The target is a sulfurtransferase TusA family protein from Methanomicrobiales.

Target sequence: MAKQKKLDISGKTSPYCLSVVEKKAKALSPSGELFITCDNFPAVTTFIPRIAREGGLSMEIAQLPDGHWEIRLARK

Starting antibody Fv, numbered sequentially along each chain: VH: QVQLVQSGAEVKKPGSSVKVSCKASGGSFDDSSIHWVRQAPGQGLEWIGRIQLETGVINYNQKFKGRATITADKSTSTAYMELSSLRSEDTAVYYCARVIYDDEPEPEYWGQGTLVTVSS VL: QIQLTQSPSSLSASVGDRVTITCSASSSSLFLYWYQQKPGKAPKAWIYYASSLASGVPSRFSGSGSGTDYTLTISSLQPEDFATYYCQQDGVRHSTFGGGTKVEIK

Folding the sequences together gives this model.
């Protein structure tokens, strides 16, 4: 089962980050998880949290040692 | 049905480059990741790198950074891995592997392997 | 990057034996997979996410573990289980394979 999906959007602009993340978040299955790696601070602090809220998704965030952020989205 | 067909075996001299192709059929190419893995004779599996096709983001094993170049052509559903400055230690079977992004677990799909022999 | 250490590097066992293979990660891993490879063939995905069996994998196989320590267990070894098994950490940005465990049938 491909319940854990991985998406790296590092080096991408905020509009692109938003559109890809939103598309994948909408496509999450009831048991699915989406792990996002990102280096864009507004995406981590504002845009992805908004996508999670609007989609009713739980969200966990961690900063990796190299300064990238890892974000986990899942259905509640 | 998903299939990965790789280019044929190659014999190369030290210092040259090789470019291995991996043509995918079945499933959506743009929603997948293509991994490159090699296996020297009698040795284990070694990850070279990956291209995530939806985002275009490429990640390399640090060992190969500077020598390996991974690319893809979405119009032909083909991924490529080029390894430069070849040495005898690069003799291996090179595999491509595809992970398709959908609702059910997609079995990871492997190409048939491409033997690259580096000898003087 | 994460290093994976498999143990043992090889083993011999009789049909019907319980076999356990370990994989230790140098740091915590969320995406741990197992592969089976038979001589002359490409690896096959065997266990996803530490514990989920791939389609067609016999129920005598199981996977467990989290964090840094993972196991693959064969509850009753069969002749067709002769192969080399690899663990893989496949993260969002980087991936690593373990060194492999060759399982030989006595």
């Amino acid at each position: 089962m491909a319940k854990q999906k991985k998406l790296d959007i590092s080096g991408k602009t905020s509009p692109y980050c938003l559109s890809v993340v939103e598309k994948k978040a909408k496509a999450l299955s009831p048991s699915g998880e989406l792990f996002i790696t990102c280096d864009n601070f507004p995406a981590v602090t504002t845009f992805i949290p908004r996508i999670a809220r609007e989609g009713g998704l739980s969200m966990e965030i961690a900063q990796l040692p190299d300064g990238h952020w890892e974000i986990r989205l899942a259905r509640k | 049905q998903v299939q990965l067909v790789q280019s044929g075996a190659e014999v190369k001299k030290p210092g040259s480059s090789v470019k291995v192709s991996c043509k995918a059929s079945g499933g959506s190419f743009d929603d997948s990741s293509i991994h490159w893995v090699r296996q020297a004779p009698g040795q284990g599996l070694e990850w070279i790198g990956r291209i995530q096709l939806e985002t275009g983001v490429i990640n390399y094993n640090q060992k190969f950074k500077g020598r390996a170049t991974i690319t893809a052509d979405k119009s032909t559903s083909t991924a490529y891995m080029e390894l430069s400055s070849l040495r005898s230690e690069d003799t291996a079977v090179y595999y491509c592997a595809r992970v398709i992004y959908d609702d059910e677990p997609e079995p990871e799909y492997w190409g048939q392997g491409t033997l690259v022999t580096v000898s003087s | 990057q994460i290093q994976l250490t498999q143990s043992p590097s090889s083993l011999s066992a009789s049909v019907g034996d319980r076999v356990t293979i370990t994989c230790s990660a140098s740091s915590s891993s969320l995406f741990l997979y197992w592969y089976q490879q038979k001589p002359g063939k490409a690896p096959k995905a065997w266990i996803y996410y530490a514990s989920s069996l791939a389609s067609g994998v016999p129920s005598r196989f199981s996977g467990s573990g989290s964090g840094t320590d993972y196991t693959l267990t064969i509850s009753s070894l069969q002749p067709e289980d002769f192969a080399t098994y690899y663990c893989q950490q496949d993260g969002v940005r980087h991936s690593t394979f373990g060194g492999g465990t060759k399982v030989e049938i006595k």

All structures and shifts in binding here come from computation, with none measured in an experiment.

Problem: The starting design is the reference until a round improves on it. What does heavy Y101->E / light D90->W do?

Solution: Computed binding goes down. Light D90 forms a salt bridge and a backbone hydrogen bond with target K6, while heavy Y101 only grazes target lysines. The variant has no reliable pose, but tryptophan cannot pair with a charge as aspartate does, a plausible cost.

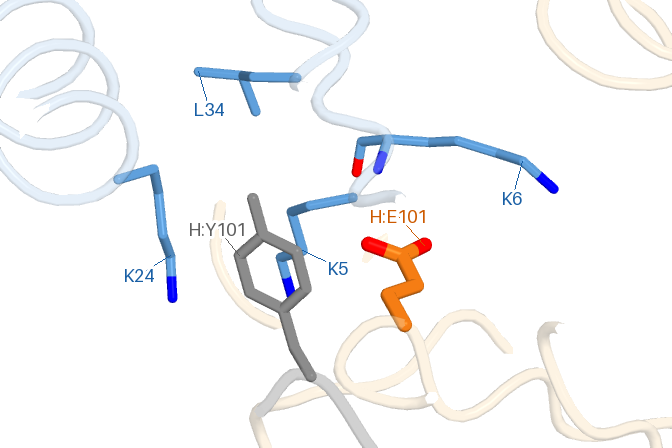
Heavy Y101->E, with the old side chain gray, the new one orange, and target residues including K5, K6 and K24 blue. Each close-up shows one of several predicted models, with close polar atoms joined by dashes; some don't hold up in repeat predictions, and the text doesn't count them.

Problem: How does heavy P105->G / light Y49->W compare?

Solution: Predicted affinity is about the same, so the reference stays. Glycine gives up proline's contact with target M1. Tryptophan loses tyrosine's hydrogen bond to the target Q4 backbone but lies against both K3 and Q4. Two salt bridges disappear elsewhere, so the added packing may offset the losses.

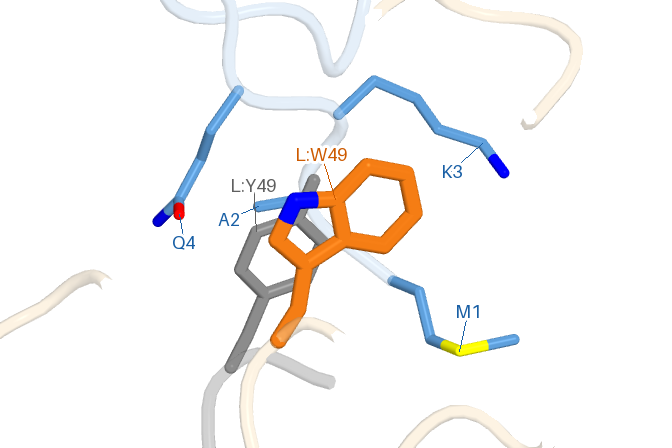
Light Y49->W beside target M1, A2, K3 and Q4.

Problem: What follows from heavy Q52->E / heavy P105->R?

Solution: The pair is expected to hurt. Heavy Q52 rests on target L7 and hydrogen-bonds to the D8 backbone, and glutamate lacks its donor group. Arginine, meanwhile, brings positive charge toward the target's lysine-rich N-terminus. Either could matter, though the variant cannot be placed with confidence.

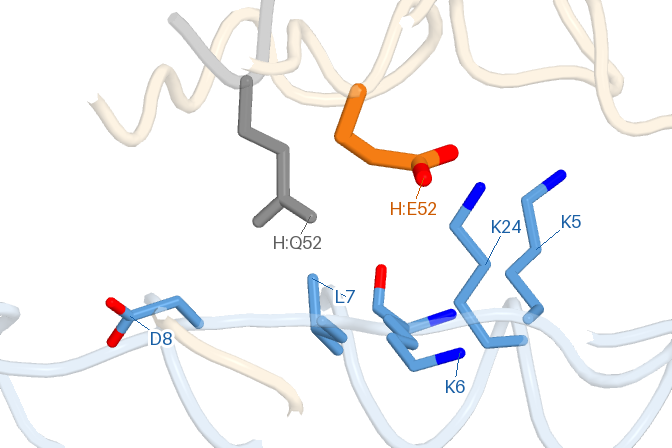
Heavy Q52->E near target K6, L7 and D8.

Problem: And heavy P105->S / light R93->L?

Solution: Predicted affinity is lower. Light R93 makes salt bridges with target D8 and D66 and hydrogen bonds with S10 and H68. A leucine side chain can make none of these, which may explain the drop, but the new pose is uncertain and serine may contribute.

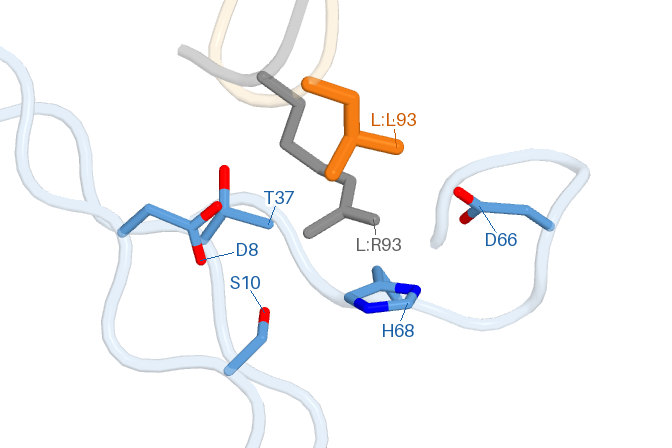
Light R93->L, overlaid on the reference pose, with target D8, S10, D66 and H68.

Problem: Where does heavy E104->I / light D90->W lead?

Solution: It is predicted to diminish binding. Heavy E104 has no lasting target contact, whereas light D90 pairs with target K6. No dependable pose emerges, but a second loss involving this tryptophan points toward the missing salt bridge or the added bulk.

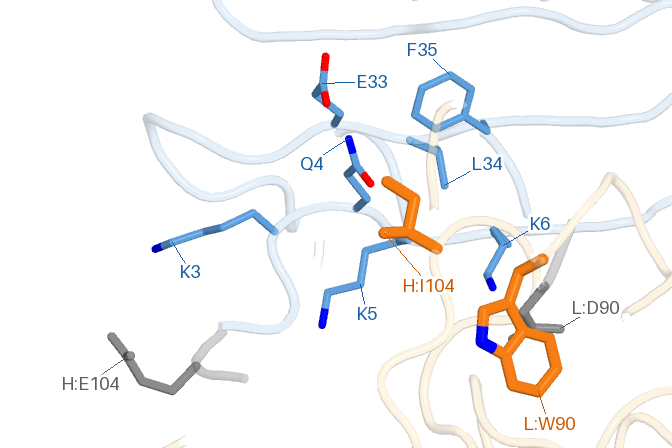
Heavy E104->I / light D90->W, overlaid on the reference pose, near target K3, K5, K6 and F35.

Problem: What happens with light F31->A / light V92->F?

Solution: Computed binding falls. Light F31 lies against target K6 and F35, and light V92 against target K6, D8 and T37. Alanine may leave a gap and phenylalanine may crowd its neighbors, although the modelled complex is too uncertain to show either.

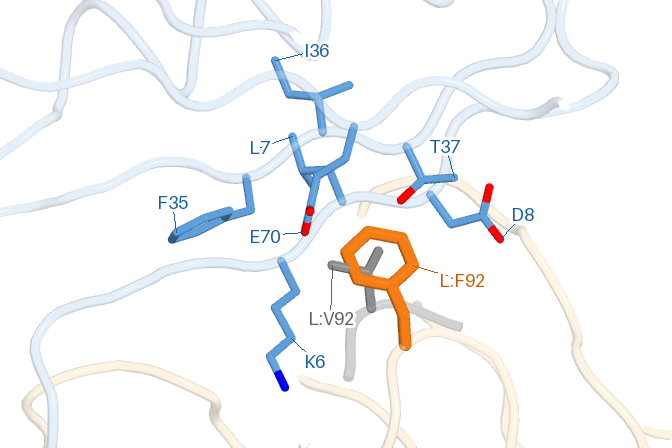
Light V92->F among target K6, D8, F35 and T37.

Problem: How does heavy V57->W / heavy D102->Y fare?

Solution: These mutations are expected to reduce affinity. Heavy V57 sits against target D8 and K12, and heavy D102 has a backbone hydrogen bond with target K5. Large rings may fit poorly here, but without a trustworthy pose that remains a guess.

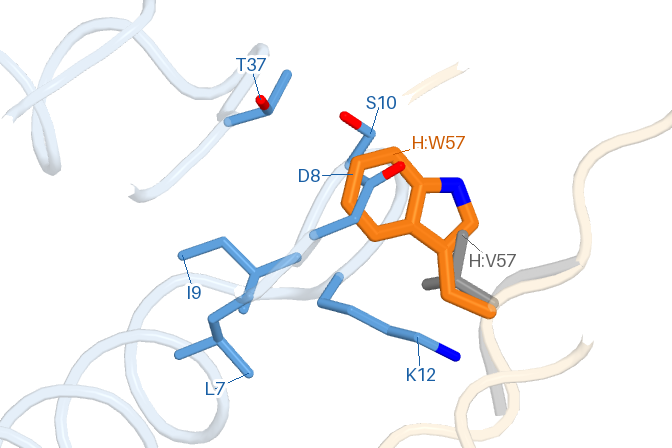
Heavy V57->W, superimposed on the reference pose, beside target D8, I9 and K12.

Problem: What about heavy Q52->F / heavy V57->D?

Solution: Predicted affinity drops. The variant's placement is unresolved, though chemistry suggests two causes. Phenylalanine cannot keep glutamine's hydrogen bond to the target D8 backbone, and the new aspartate would sit near that same acidic residue.

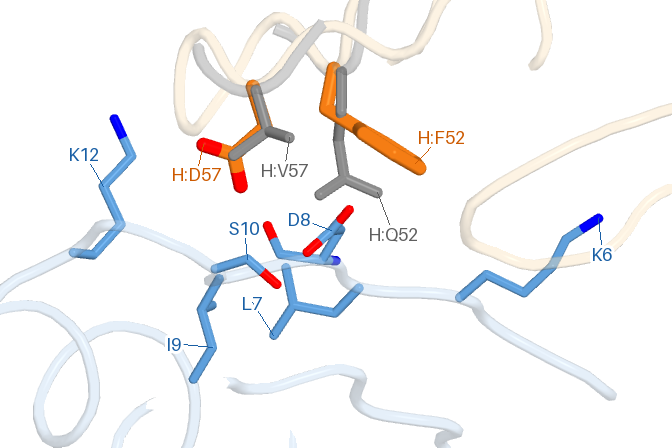
Heavy Q52->F / heavy V57->D, superimposed on the reference pose, with target L7, D8 and K12.

Problem: What is the effect of light L30->K / light D90->I?

Solution: This round is expected to hurt binding. Light L30 normally leans on target F35, and replacing light D90 again removes the charged partner of target K6. That recurring loss is a likely cause, although no firm pose supports it.

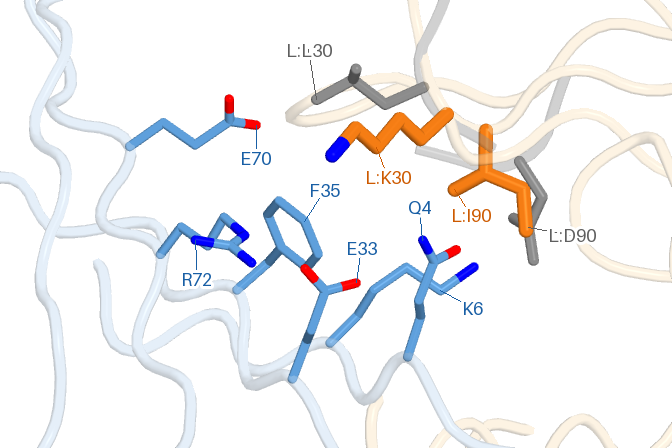
Light L30->K / light D90->I, overlaid on the reference pose, near target Q4, K6 and F35.

Problem: Does heavy P105->W / light G91->E change anything?

Solution: Computed binding goes down. Heavy P105 touches target M1, and light G91 only brushes target K6. These sparse contacts do not explain the result, and the variant has no convincing pose.

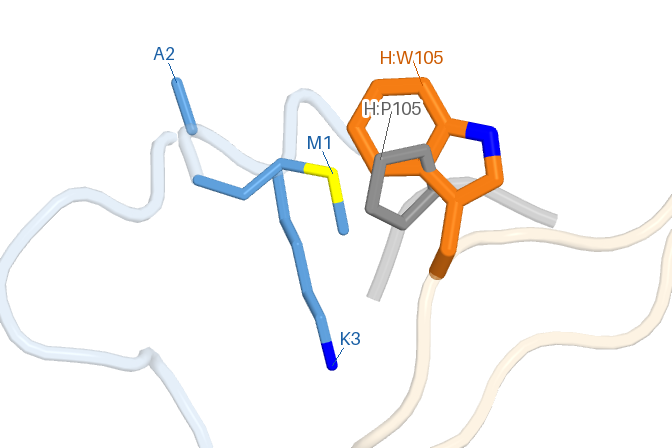
Heavy P105->W beside target M1, A2 and K3.

Problem: What comes of heavy E54->V / heavy G56->D?

Solution: Predicted affinity is higher, and this becomes the reference. Valine keeps the packing against target V20 but gives up salt bridges with K23 and K24 and a backbone hydrogen bond with Y16. Heavy D56 just reaches target K12. Elsewhere, light R93 loses its salt bridge to target D8 and hydrogen bond to H68. The contacts alone do not explain the gain, though valine may suit the nonpolar V20 and aspartate may attract K12.

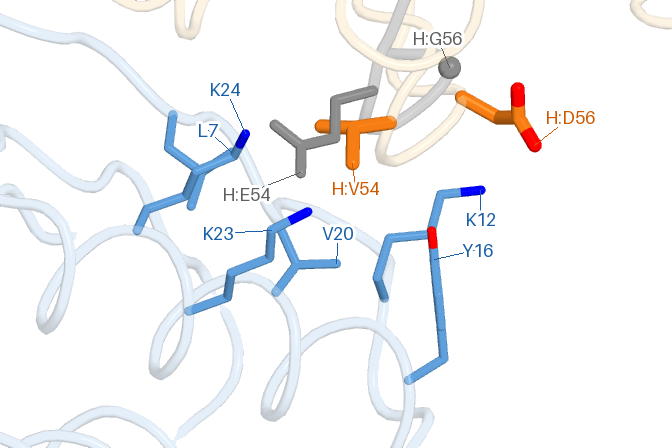
Heavy E54->V / heavy G56->D with target K12, Y16, V20, K23 and K24.

Problem: How does light L30->D / light V92->I measure up?

Solution: It is expected to reduce affinity. Isoleucine keeps valine's contacts with target K6, D8, F35 and T37 and adds E70. Aspartate, however, scarcely reaches target F35, where leucine packs, and a short acid probably suits that ring poorly.

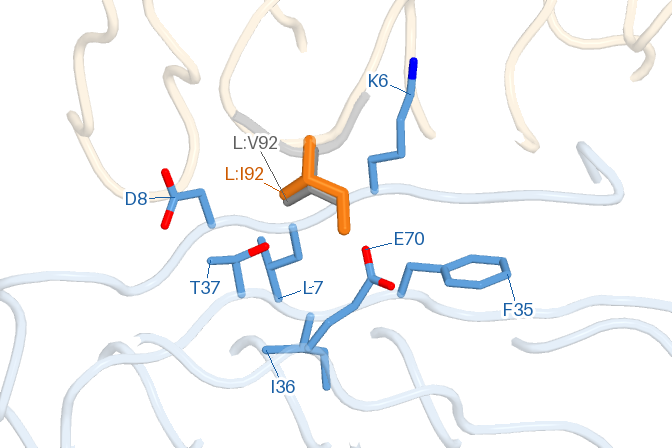
Light V92->I among target K6, D8, F35, T37 and E70.

Problem: What if the pair is heavy E104->D / light V92->I?

Solution: Computed binding goes up, and both mutations join the reference. Isoleucine again extends to target E70, while the shortened acid shifts its faint contact from target K5 and S29 to K3. This suggests that light L30->D is the liability in the previous round, though neither mutation here is tested alone.

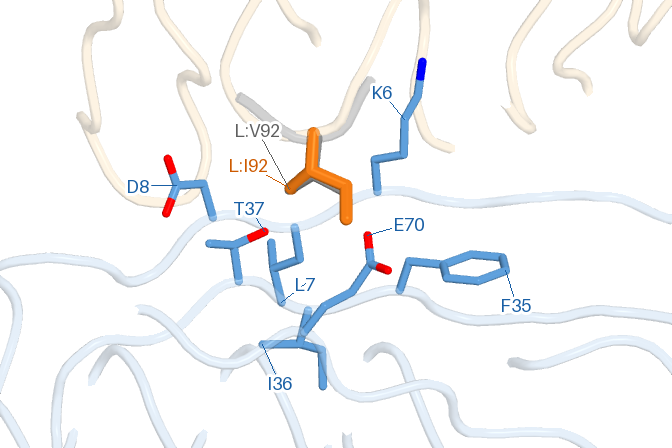
Light V92->I with target K6, F35, T37 and E70.

Problem: What does light L30->Y / light F31->Q bring?

Solution: Predicted affinity is far lower. Both original residues press against target F35, and light F31 also covers target Q4 and K6. The variant cannot be positioned reliably, but trading a broad ring for polar glutamine plausibly undoes this patch.

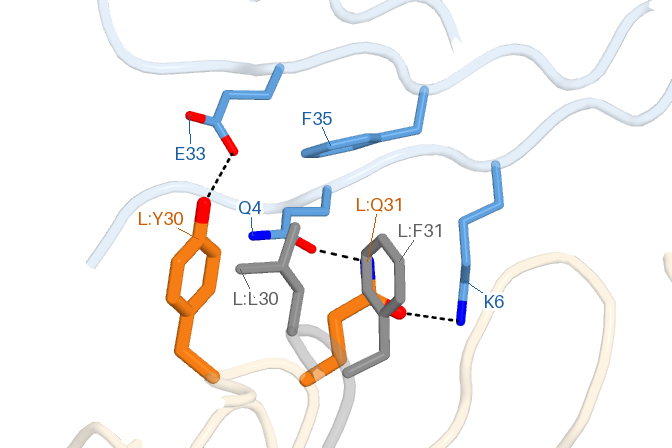
Light L30->Y / light F31->Q near target Q4, K6 and F35.

Problem: And heavy P105->V / light A50->T?

Solution: The combination is predicted to diminish binding. Valine loses proline's faint touch on target K3, light position 50 has no stable contact before or after, and light Y33 gains a hydrogen bond to target K6. These changes leave the decline unexplained.

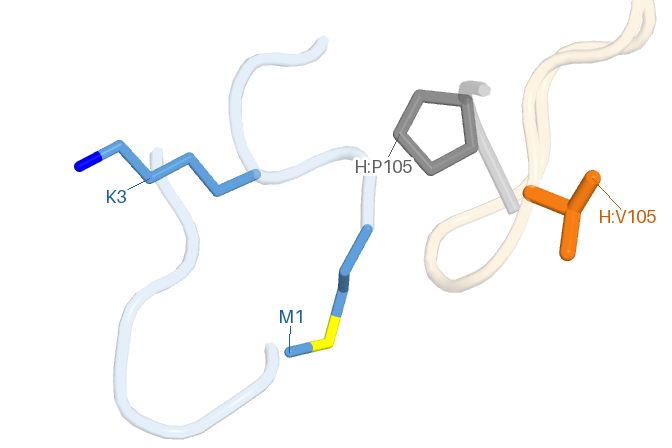
Heavy P105->V beside target M1 and K3.

Problem: Where does heavy Y101->D / light L30->R take the design?

Solution: It is expected to enhance affinity and becomes the reference. Tyrosine, by now packed against target K5, K6 and K24, gives way to an aspartate that only skims K5 and K24. Arginine preserves the contact with target F35. Heavy E106 gains packing on target K5, while heavy D31 loses a salt bridge to target K24. An extra acid near the lysines may help, but the credit cannot be divided.

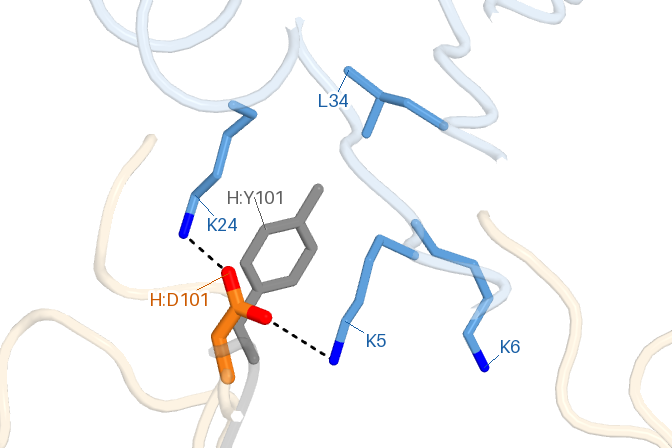
Heavy Y101->D near target K5, K6 and K24.

Problem: How does light F31->L / light Y33->D turn out?

Solution: Computed binding falls sharply. Leucine still meets target Q4 and K6 but loses F35. Light D33 replaces a glancing contact on target K6 with a salt bridge to K3, which heavy E108 also engages, while heavy V57, D104 and E106 each lose some packing. The new charge pairs apparently cannot make up for the lost fit.

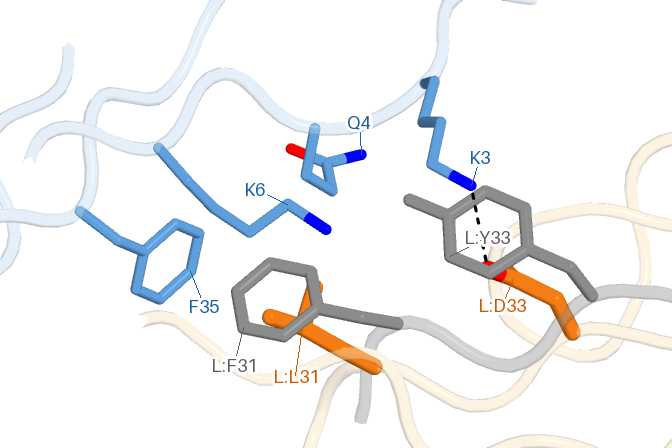
Light F31->L / light Y33->D with target K3, Q4, K6 and F35.

Problem: What results from heavy V54->E / heavy P107->S?

Solution: Predicted affinity is essentially unchanged, and the reference stands. Glutamate still touches target V20 and restores the salt bridges to K23 and K24, while heavy position 107 makes no steady contact either way. Other contacts shift along target K3 to K6. The restored bridges seem to offer little net benefit, perhaps because exposed charges are already well solvated.

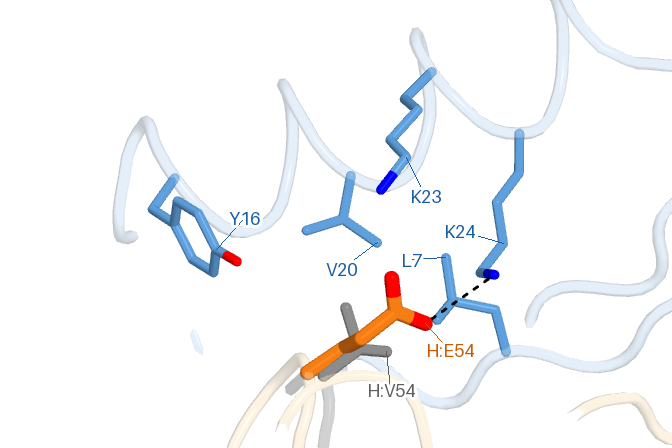
Heavy V54->E beside target V20, K23 and K24.

The best design carries heavy E54->V / G56->D / Y101->D / E104->D and light L30->R / V92->I, and its predicted affinity is far higher than that of the start.

Final sequence: VH: QVQLVQSGAEVKKPGSSVKVSCKASGGSFDDSSIHWVRQAPGQGLEWIGRIQLVTDVINYNQKFKGRATITADKSTSTAYMELSSLRSEDTAVYYCARVIDDDDPEPEYWGQGTLVTVSS VL: QIQLTQSPSSLSASVGDRVTITCSASSSSRFLYWYQQKPGKAPKAWIYYASSLASGVPSRFSGSGSGTDYTLTISSLQPEDFATYYCQQDGIRHSTFGGGTKVEIK

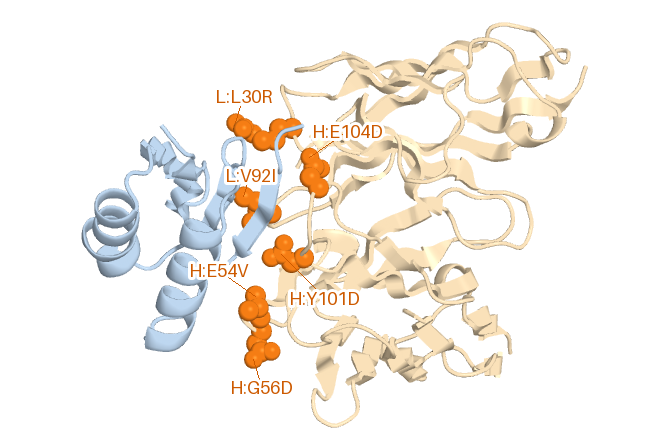
The whole final complex, with the target pale blue, the binder pale orange and the side chains that differ from the start as orange spheres.

What, then, does this target want? The predictions favor a binder that grips the target strand from Q4 to D8 and the neighboring F35 and T37. On the light chain, that means an acid at 90 for target K6, an aromatic ring at 31 and a side chain with a nonpolar stretch at 30 for target F35, a branched aliphatic residue at 92, and arginine at 93 for target D66. On the heavy chain, it means glutamine at 52 to bond with the target backbone, compact valines at 54 and 57, and acids in CDR-H3 near target K3 and K5.

The predictions disfavor hydrophobic replacements for light D90 or R93, removing the ring of light F31, an acid at light 30, and bulky rings at light 92 or heavy 57. Extra salt bridges do not ensure better computed binding. Because every round pairs two mutations, each of these preferences remains an inference.